# Side-chain recognition between a minibinder and a DUF2059 protein

The target was a DUF2059 domain-containing protein from the Rhizobium/Agrobacterium group. Its largely helical site combined hydrophobic patches with charged side chains, many of them basic.

Target sequence: MLIKTVRKMFSRKTAGAAMIGFMANSAVAGPVETAFFNATVQYVALKRGSVECGKPDGEHIAYKQRVLGMLGRLPNANLIVADREMERAFEREVTKYNPTCSDALLARYQSTLASGVEQSMGALTEAVLKELYR

Starting sequence of the 84-residue, three-helix minibinder: SLETDFMYFLALARVMLQIEVAADPTPETERRVVKKLRSWLRSWFRKHGVDFSEEEFEELFRLLKEQLLRVLRAAEEMRRRAAQ

Predicted structure:
Amino acid sequence: MLIKTVRKMFSRKTAGAAMIGFMANSAVAGPVETAFFNATVQYVALKRGSVECGKPDGEHIAYKQRVLGMLGRLPNANLIVADREMERAFEREVTKYNPTCSDALLARYQSTLASGVEQSMGALTEAVLKELYR
Amino acid sequence: SLETDFMYFLALARVMLQIEVAADPTPETERRVVKKLRSWLRSWFRKHGVDFSEEEFEELFRLLKEQLLRVLRAAEEMRRRAAQ
């Protein structure tokens, strides 16, 4: 609810800015898109852990498959675009933060394993089911 | 897109600020992360050329602060229950 209002205010300031494209037939970003961004933050933590700290690759690979699998239940979801957005988020973080294993990254990785994955998948699942019954 | 990048920035900020509070869950830390949210938001808008009036910025920040505080309260409750 609050995030939708924030997006509305931001969109008015950036009139003509691109909409998120993995929900191809949606004119307004919704709860699925919000849950997707939360899940993408967790994905990037897992992938950076793997690339920068030597953590197992399987965590981010399996998690991405779970995210895309859930989105794939929506008939109008473009999974190619969603996959691209998840990878683009990783590339932007790596560029911005100089790829190095730090205590902050390790703390984020552990938080993601401990709770972030399950919380974000729960929110995504709820959003997808609500969209299906819409 | 700029909107997509902004939405990702908000999601990332929430995660990082929650981690900071979890490491030292005191009222002082909560006040510090609220100040960080404001600073990060202004910095993001400045970097990306997004020009909100002071009134628009303060309303946006108020909504984001309320959301952050609700998330922090939920996380605090989870920690309290796990300690029992």

Binder helix 1 lay across target F10, F37 and V41 and reached the charged residues R88, R92, E93 and R108. Helix 3 and the preceding loop covered the target's N-terminal helix, from L2 to K13. All structures and binding outcomes here were computational estimates, and none was measured. Each round modified the working design, meaning the best variant up to that point, and was judged against it.

## Round 1: F6V and F52L

F6V with F52L scored far below the starting design, which was retained. Binder F6 had rested against target V6 and F10, and loop residue F52 against target M9 and K13. The variant could not be placed reliably. Smaller side chains may have left this surface poorly covered, but their separate effects were unresolved.

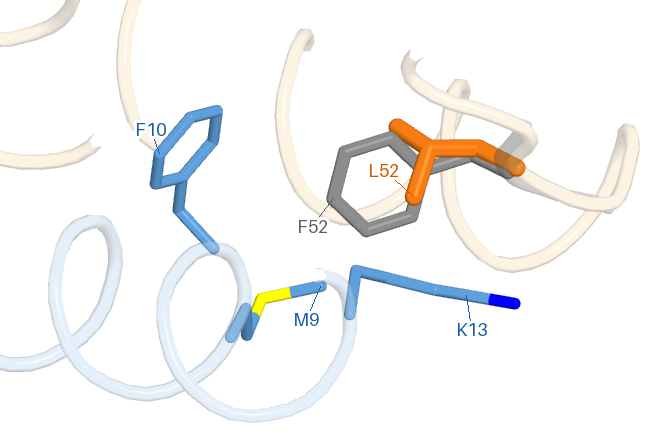
F52L overlaid on the earlier pose near target M9, F10 and K13, with the old side chain gray, the new one orange and target residues blue. Dashes in these pictures mark polar contacts in a single prediction; the text counts only contacts that most of the models share.

## Round 2: F52Y and L64I

F52Y with L64I was predicted to be tolerated without benefit, and was not kept. Binder Y52 still met target M9 but lost K13, while position 64 in helix 3 exchanged target V6 for L2. Binder E56 switched its salt bridge from target K13 to R12, suggesting a trade among comparable contacts.

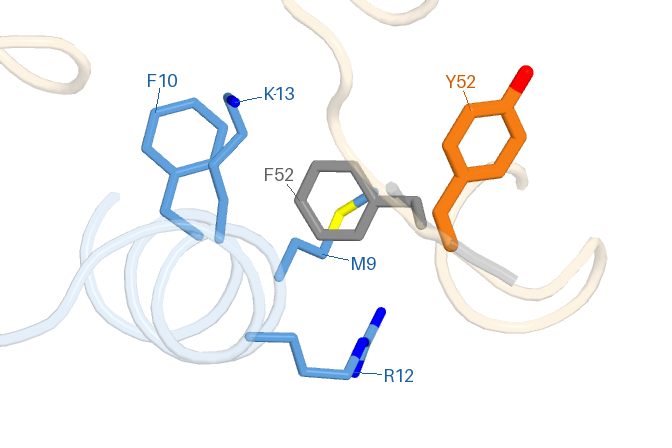
F52Y beside target M9, F10, R12 and K13.

## Round 3: T4A and Y8F

Together, T4A and Y8F were predicted to be severely damaging and were dropped. Binder T4 had touched target I20 and F37, while Y8 lay against target T40, V41 and A89 and hydrogen-bonded to E93. Both substitutions removed a hydroxyl from helix 1, and no dependable binding arrangement remained.

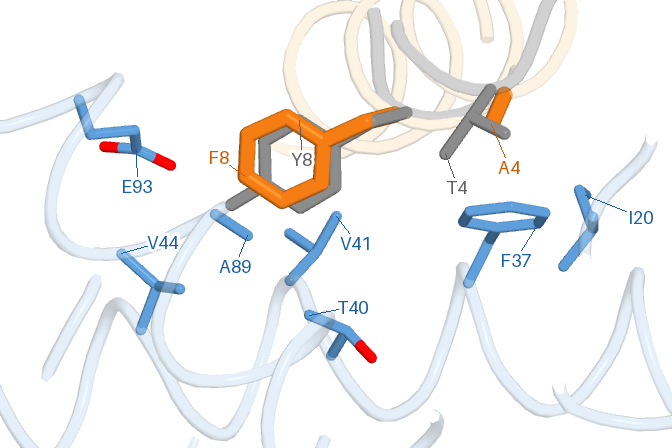
Y8F and T4A superimposed on the earlier pose, among target residues including I20, F37, V41 and E93.

## Round 4: V15H and V71Q

With V15H and V71Q the modelled interface improved greatly, and both entered the working design. In helix 1, H15 preserved valine's contact with target V41, reached R108 and hydrogen-bonded to Q42. Binder R14 also gained a hydrogen bond to target N38. Position 71 in helix 3 had no persistent target contact before or after, so histidine's combination of packing and polarity was the likelier cause, although it was never tested alone.

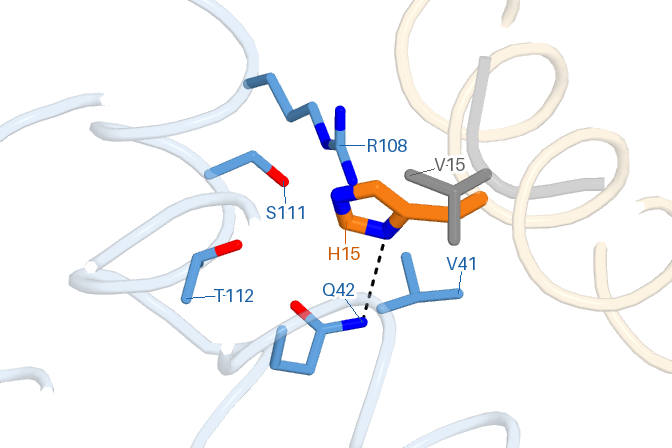
V15H with target V41, Q42, R108, S111 and T112.

## Round 5: F6M and Y8F

The variant carrying F6M and Y8F was predicted to bind far worse and was discarded. Its placement was uncertain. A flexible chain replaced the binder ring facing target V6 and F10, and the hydroxyl directed at target E93 disappeared. Either loss could have mattered.

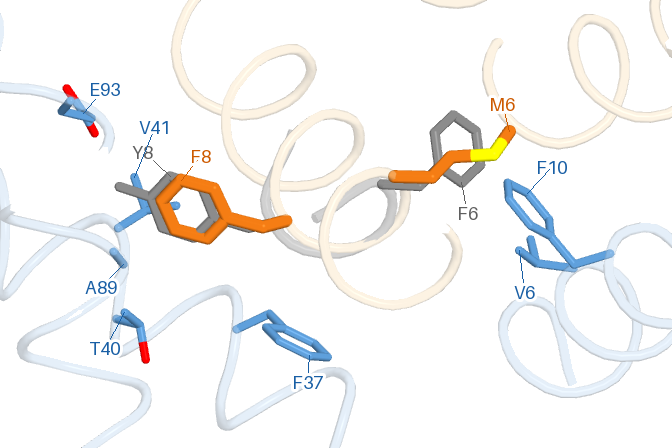
Y8F and F6M laid onto the earlier pose, near target residues including V6, F10, V41 and E93.

## Round 6: D5P

D5P alone was predicted to weaken binding sharply, so aspartate stayed. Binder D5 had formed a salt bridge with target R92, whereas proline made no lasting contact. Proline lacks both the charge and a backbone amide hydrogen, so it may also have disturbed helix 1.

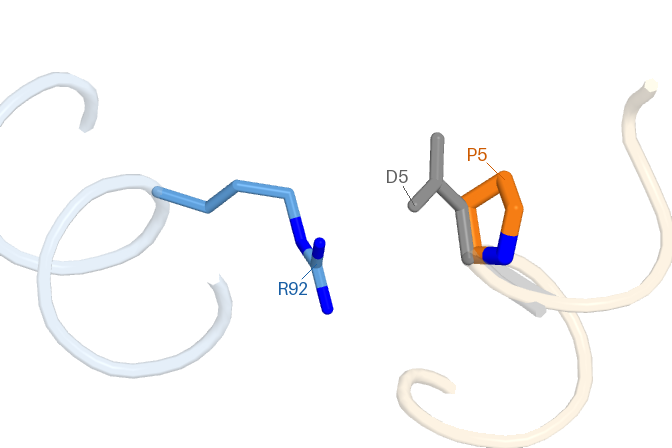
D5P opposite target R92.

## Round 7: S53N and E56D

S53N with E56D scored level with the working design and was not adopted. Binder loop position 53 engaged the target in neither form. In helix 3, the shorter D56 paired with target K8 instead of K13 and touched M9, suggesting that the neighbouring basic residues offered interchangeable partners.

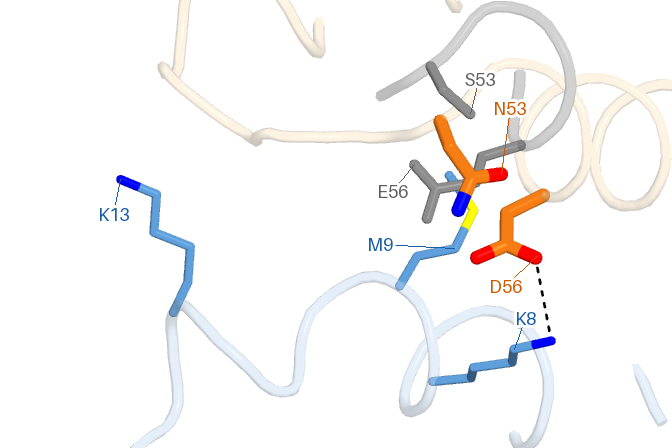
E56D and S53N with target K8, M9 and K13.

## Round 8: Y8N

Y8N scored far below the working design and was rejected. No trustworthy complex emerged. Asparagine can form hydrogen bonds, but it was probably too small to cover target T40, V41 and A89 while reaching E93, as the binder's tyrosine had done.

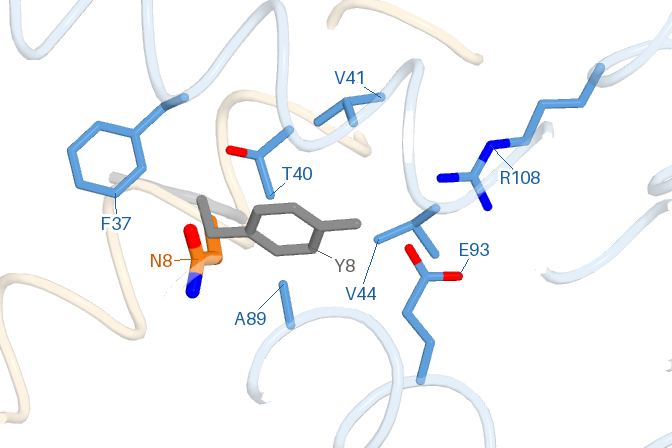
Y8N overlaid on the earlier pose, with target residues including T40, V41, A89 and E93.

## Round 9: D5Y and L12Q

Combining D5Y with L12Q was predicted to be highly damaging, and neither was retained. The binder lost its acidic partner for target R92, and its hydrophobic side chain against target V41 became polar. The variant had no convincing placement, and the two effects could not be separated.

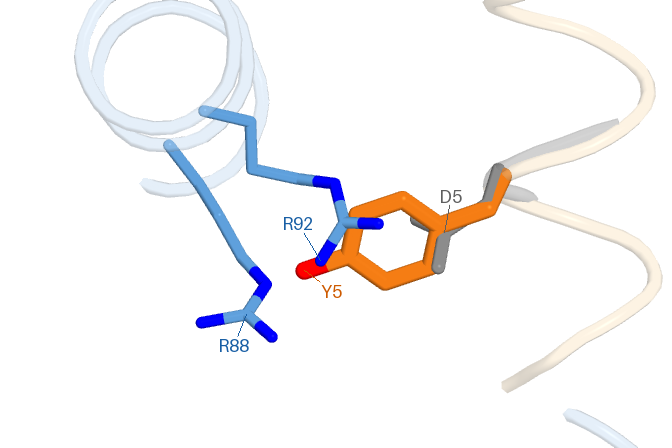
D5Y superimposed on the earlier pose beside target R88 and R92.

## Round 10: F9D

F9D was predicted to strengthen binding and joined the working design. Binder F9, in helix 1, had lacked a consistent target contact, whereas aspartate formed salt bridges with target R92 and K96. This charge complementarity plausibly outweighed the lost hydrogen bond between binder R14 and target N38. Binder Y8 also reached target V44, and binder E56 paired with target R12.

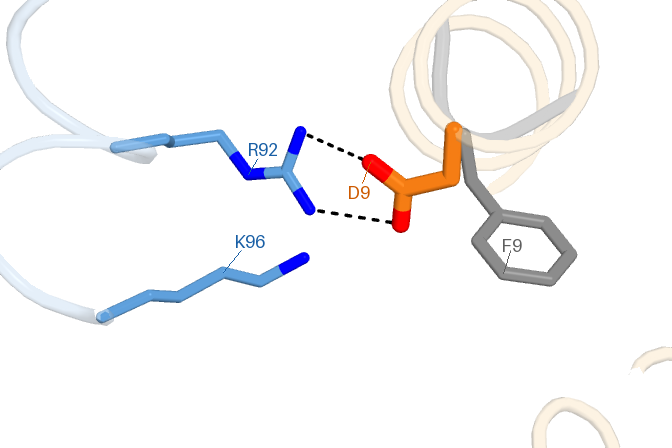
F9D with target R92 and K96.

## Round 11: D5E and F45W

The modelled interface deteriorated with D5E and F45W, which were set aside. Despite its unchanged charge, binder E5 lost aspartate's salt bridges to target R88 and R92, hinting that length mattered. In helix 2, W45 lost a marginal contact with target F10, and its bulk may have contributed too.

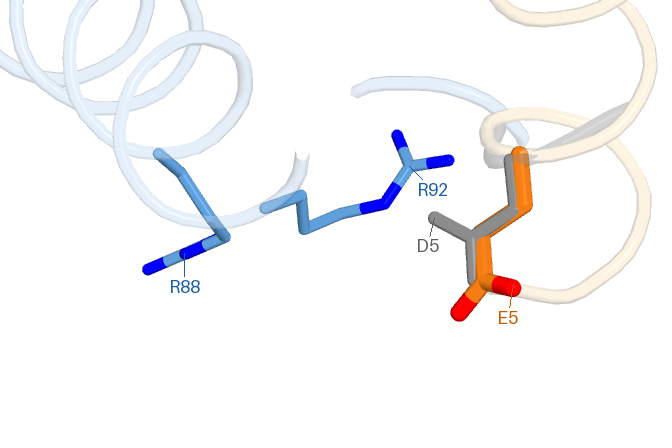
D5E near target R88 and R92.

## Round 12: M16D

M16D left predicted binding essentially unchanged, and methionine remained. At this helix 1 position, packing against target R108 became a salt bridge. Losses elsewhere may have offset it, including the links from binder D9 to target K96 and from binder H15 to target Q42.

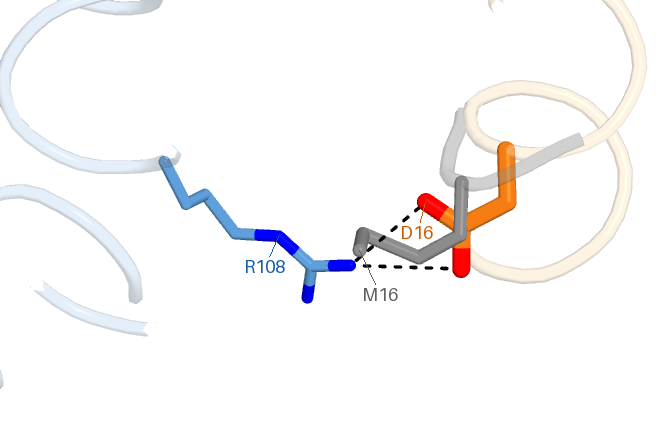
M16D beside target R108.

## Round 13: Y8F and L12N

Y8F paired with L12N was predicted to bind much worse and went no further. The binder gave up its hydroxyl for target E93 and the leucine that had covered target V41. The resulting pose was too uncertain to interpret.

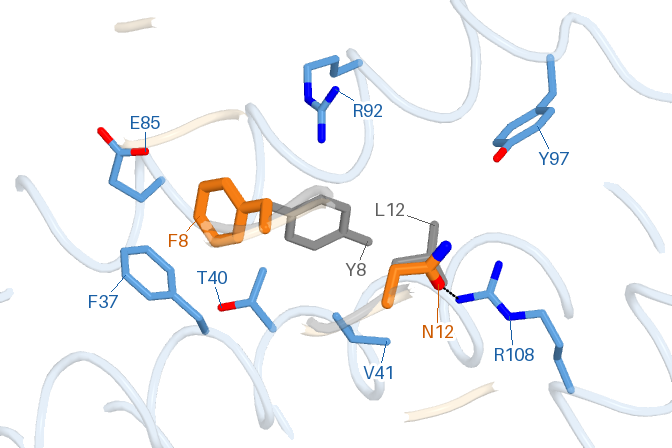
Y8F and L12N amid target residues including F37, T40, V41 and R92.

## Round 14: D5M and E59Q

D5M with E59Q scored below the working design and was not carried forward. Binder M5 still lay against target R92 but could not form salt bridges with it or R88. Binder E59, in helix 3, had only grazed target M9, and Q59 lost that contact. The missing charge at position 5 seemed the likelier explanation.

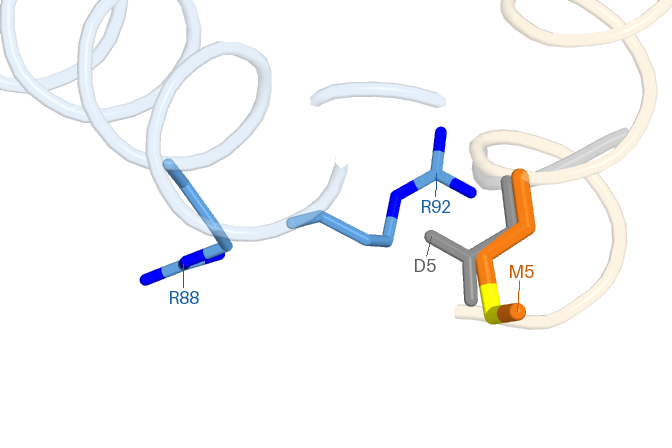
D5M with target R88 and R92.

## Round 15: Y8F and E56Y

With Y8F and E56Y the modelled interface deteriorated markedly, and the working design stood. Binder F8 touched target F37, T40 and A89 but lost V41, V44 and the hydrogen bond to E93. Binder Y56 forfeited the salt bridge to target R12. Every variant containing Y8F had scored far lower, which implicated the hydroxyl, though always alongside another substitution.

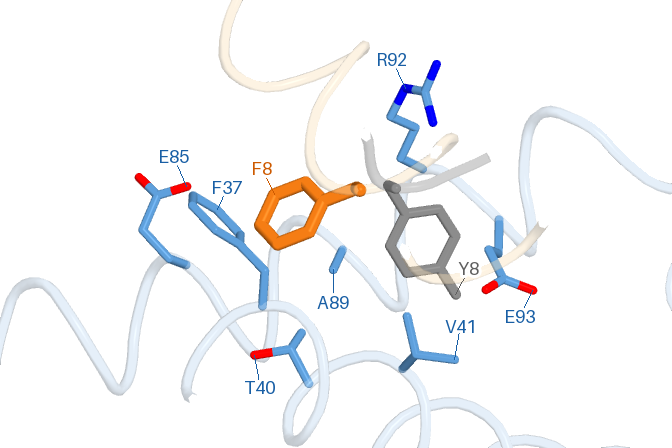
Y8F among target residues including F37, T40, A89 and E93.

## Round 16: F52Y

On its own, F52Y was predicted to be neutral and was not kept. The binder's phenylalanine had contacted target M9 and F10, whereas tyrosine merely brushed M9. New packing of binder F45 on target M9, and of binder L60 on target T5, may have compensated.

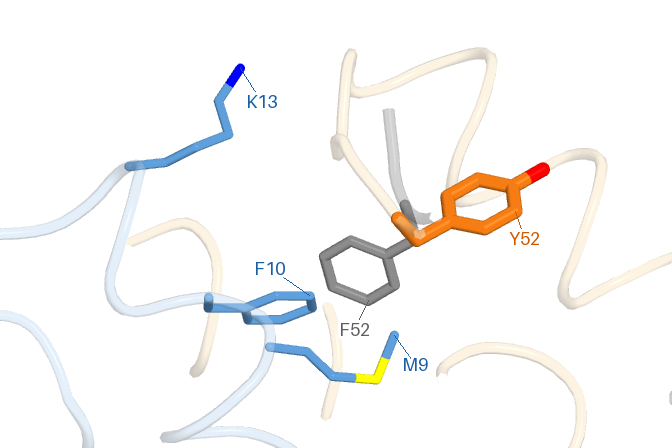
F52Y near target M9, F10 and K13.

## Round 17: I19T and L64F

I19T with L64F scored about the same as the working design, which was left unchanged. Binder position 19, in helix 1, lost target S111, and position 64 lost target L2. The binder shifted, gaining a hydrogen bond from its T4 to target E85 and a salt bridge from its E56 to target R7, perhaps balancing the losses.

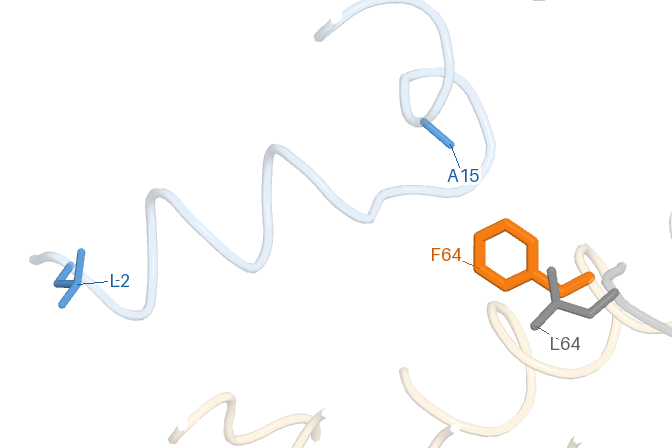
L64F with target L2 and A15.

## Round 18: F52V and L64I

F52V with L64I was predicted to be advantageous, and both passed into the working design. Binder V52 held target M9 but released F10, while I64 met target L2 as leucine had. Binder F45 gained contact with target M9, and binder Q18 hydrogen-bonded to target Q119. Contacts at the substituted positions did not explain the gain, and neither change was tested alone.

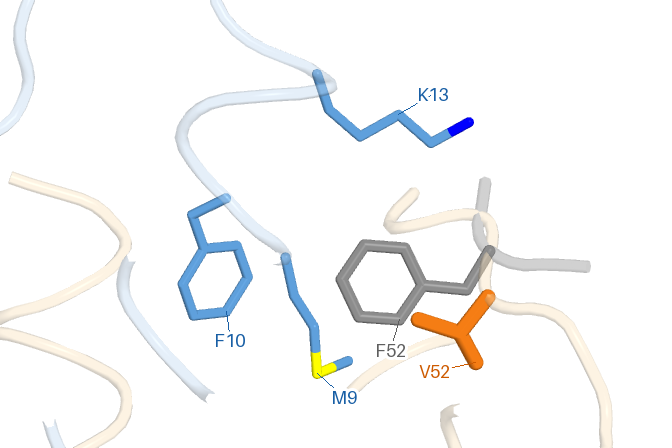
F52V beside target M9, F10 and K13.

## Round 19: L2M and Q67K

L2M and Q67K were predicted to be tolerated, with no advantage, and were not adopted. In helix 1, M2 preserved leucine's contact with target F10. In helix 3, K67 leaned on target L2, which glutamine had only skimmed. The loss of hydrogen bonds to target Q42 and Q119 possibly cancelled any benefit.

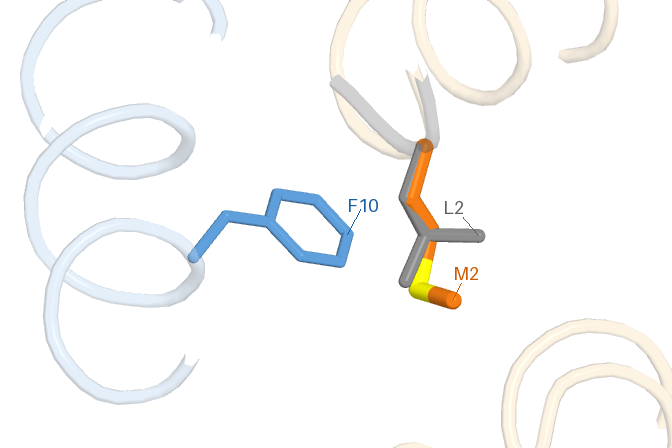
L2M next to target F10.

## The design with F9D, V15H, F52V, L64I and V71Q

The round 18 variant ranked highest in the series. It scored far above the starting design, and its interface was predicted with confidence.

Final sequence: SLETDFMYDLALARHMLQIEVAADPTPETERRVVKKLRSWLRSWFRKHGVDVSEEEFEELFRLIKEQLLRQLRAAEEMRRRAAQ

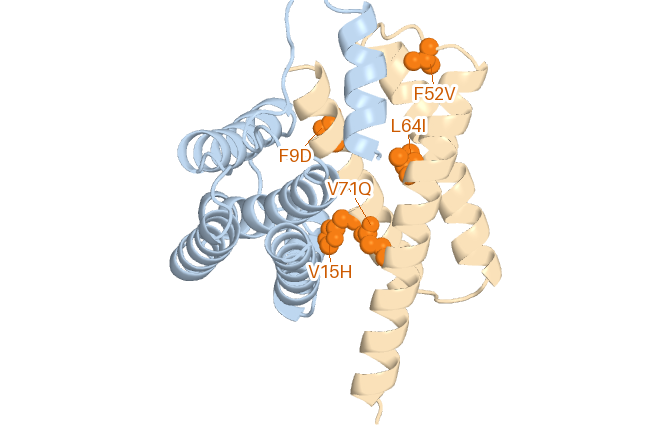
The final complex, with the target pale blue, the binder pale orange and side chains that differ from the start shown as orange spheres.

## What the predictions favored

Binder helix 1 carried most of the modelled interface. The predictions favored tyrosine at position 8, with its ring against target T40, V41, V44 and A89 and its hydroxyl at E93. They also favored aspartates at binder positions 5 and 9, facing target R88, R92 and K96. Histidine at 15, introduced together with Q71, suited the boundary between target V41 and Q42. Binder F6 and L12 appeared worth preserving for hydrophobic packing, although that evidence came only from paired substitutions.

The binder's loop and helix 3 were more accommodating. The highest-ranked combination placed the branched hydrophobic residues V52 and I64 against target M9 and L2, and either acid was tolerated at binder position 56.

The changes to avoid, on these predictions, were replacing binder Y8, even with phenylalanine, and replacing D5, especially with proline. An added salt bridge was no guarantee of improvement: aspartate was predicted to help at binder position 9, which had made no contact, but gave no net gain at position 16, where methionine already met the target.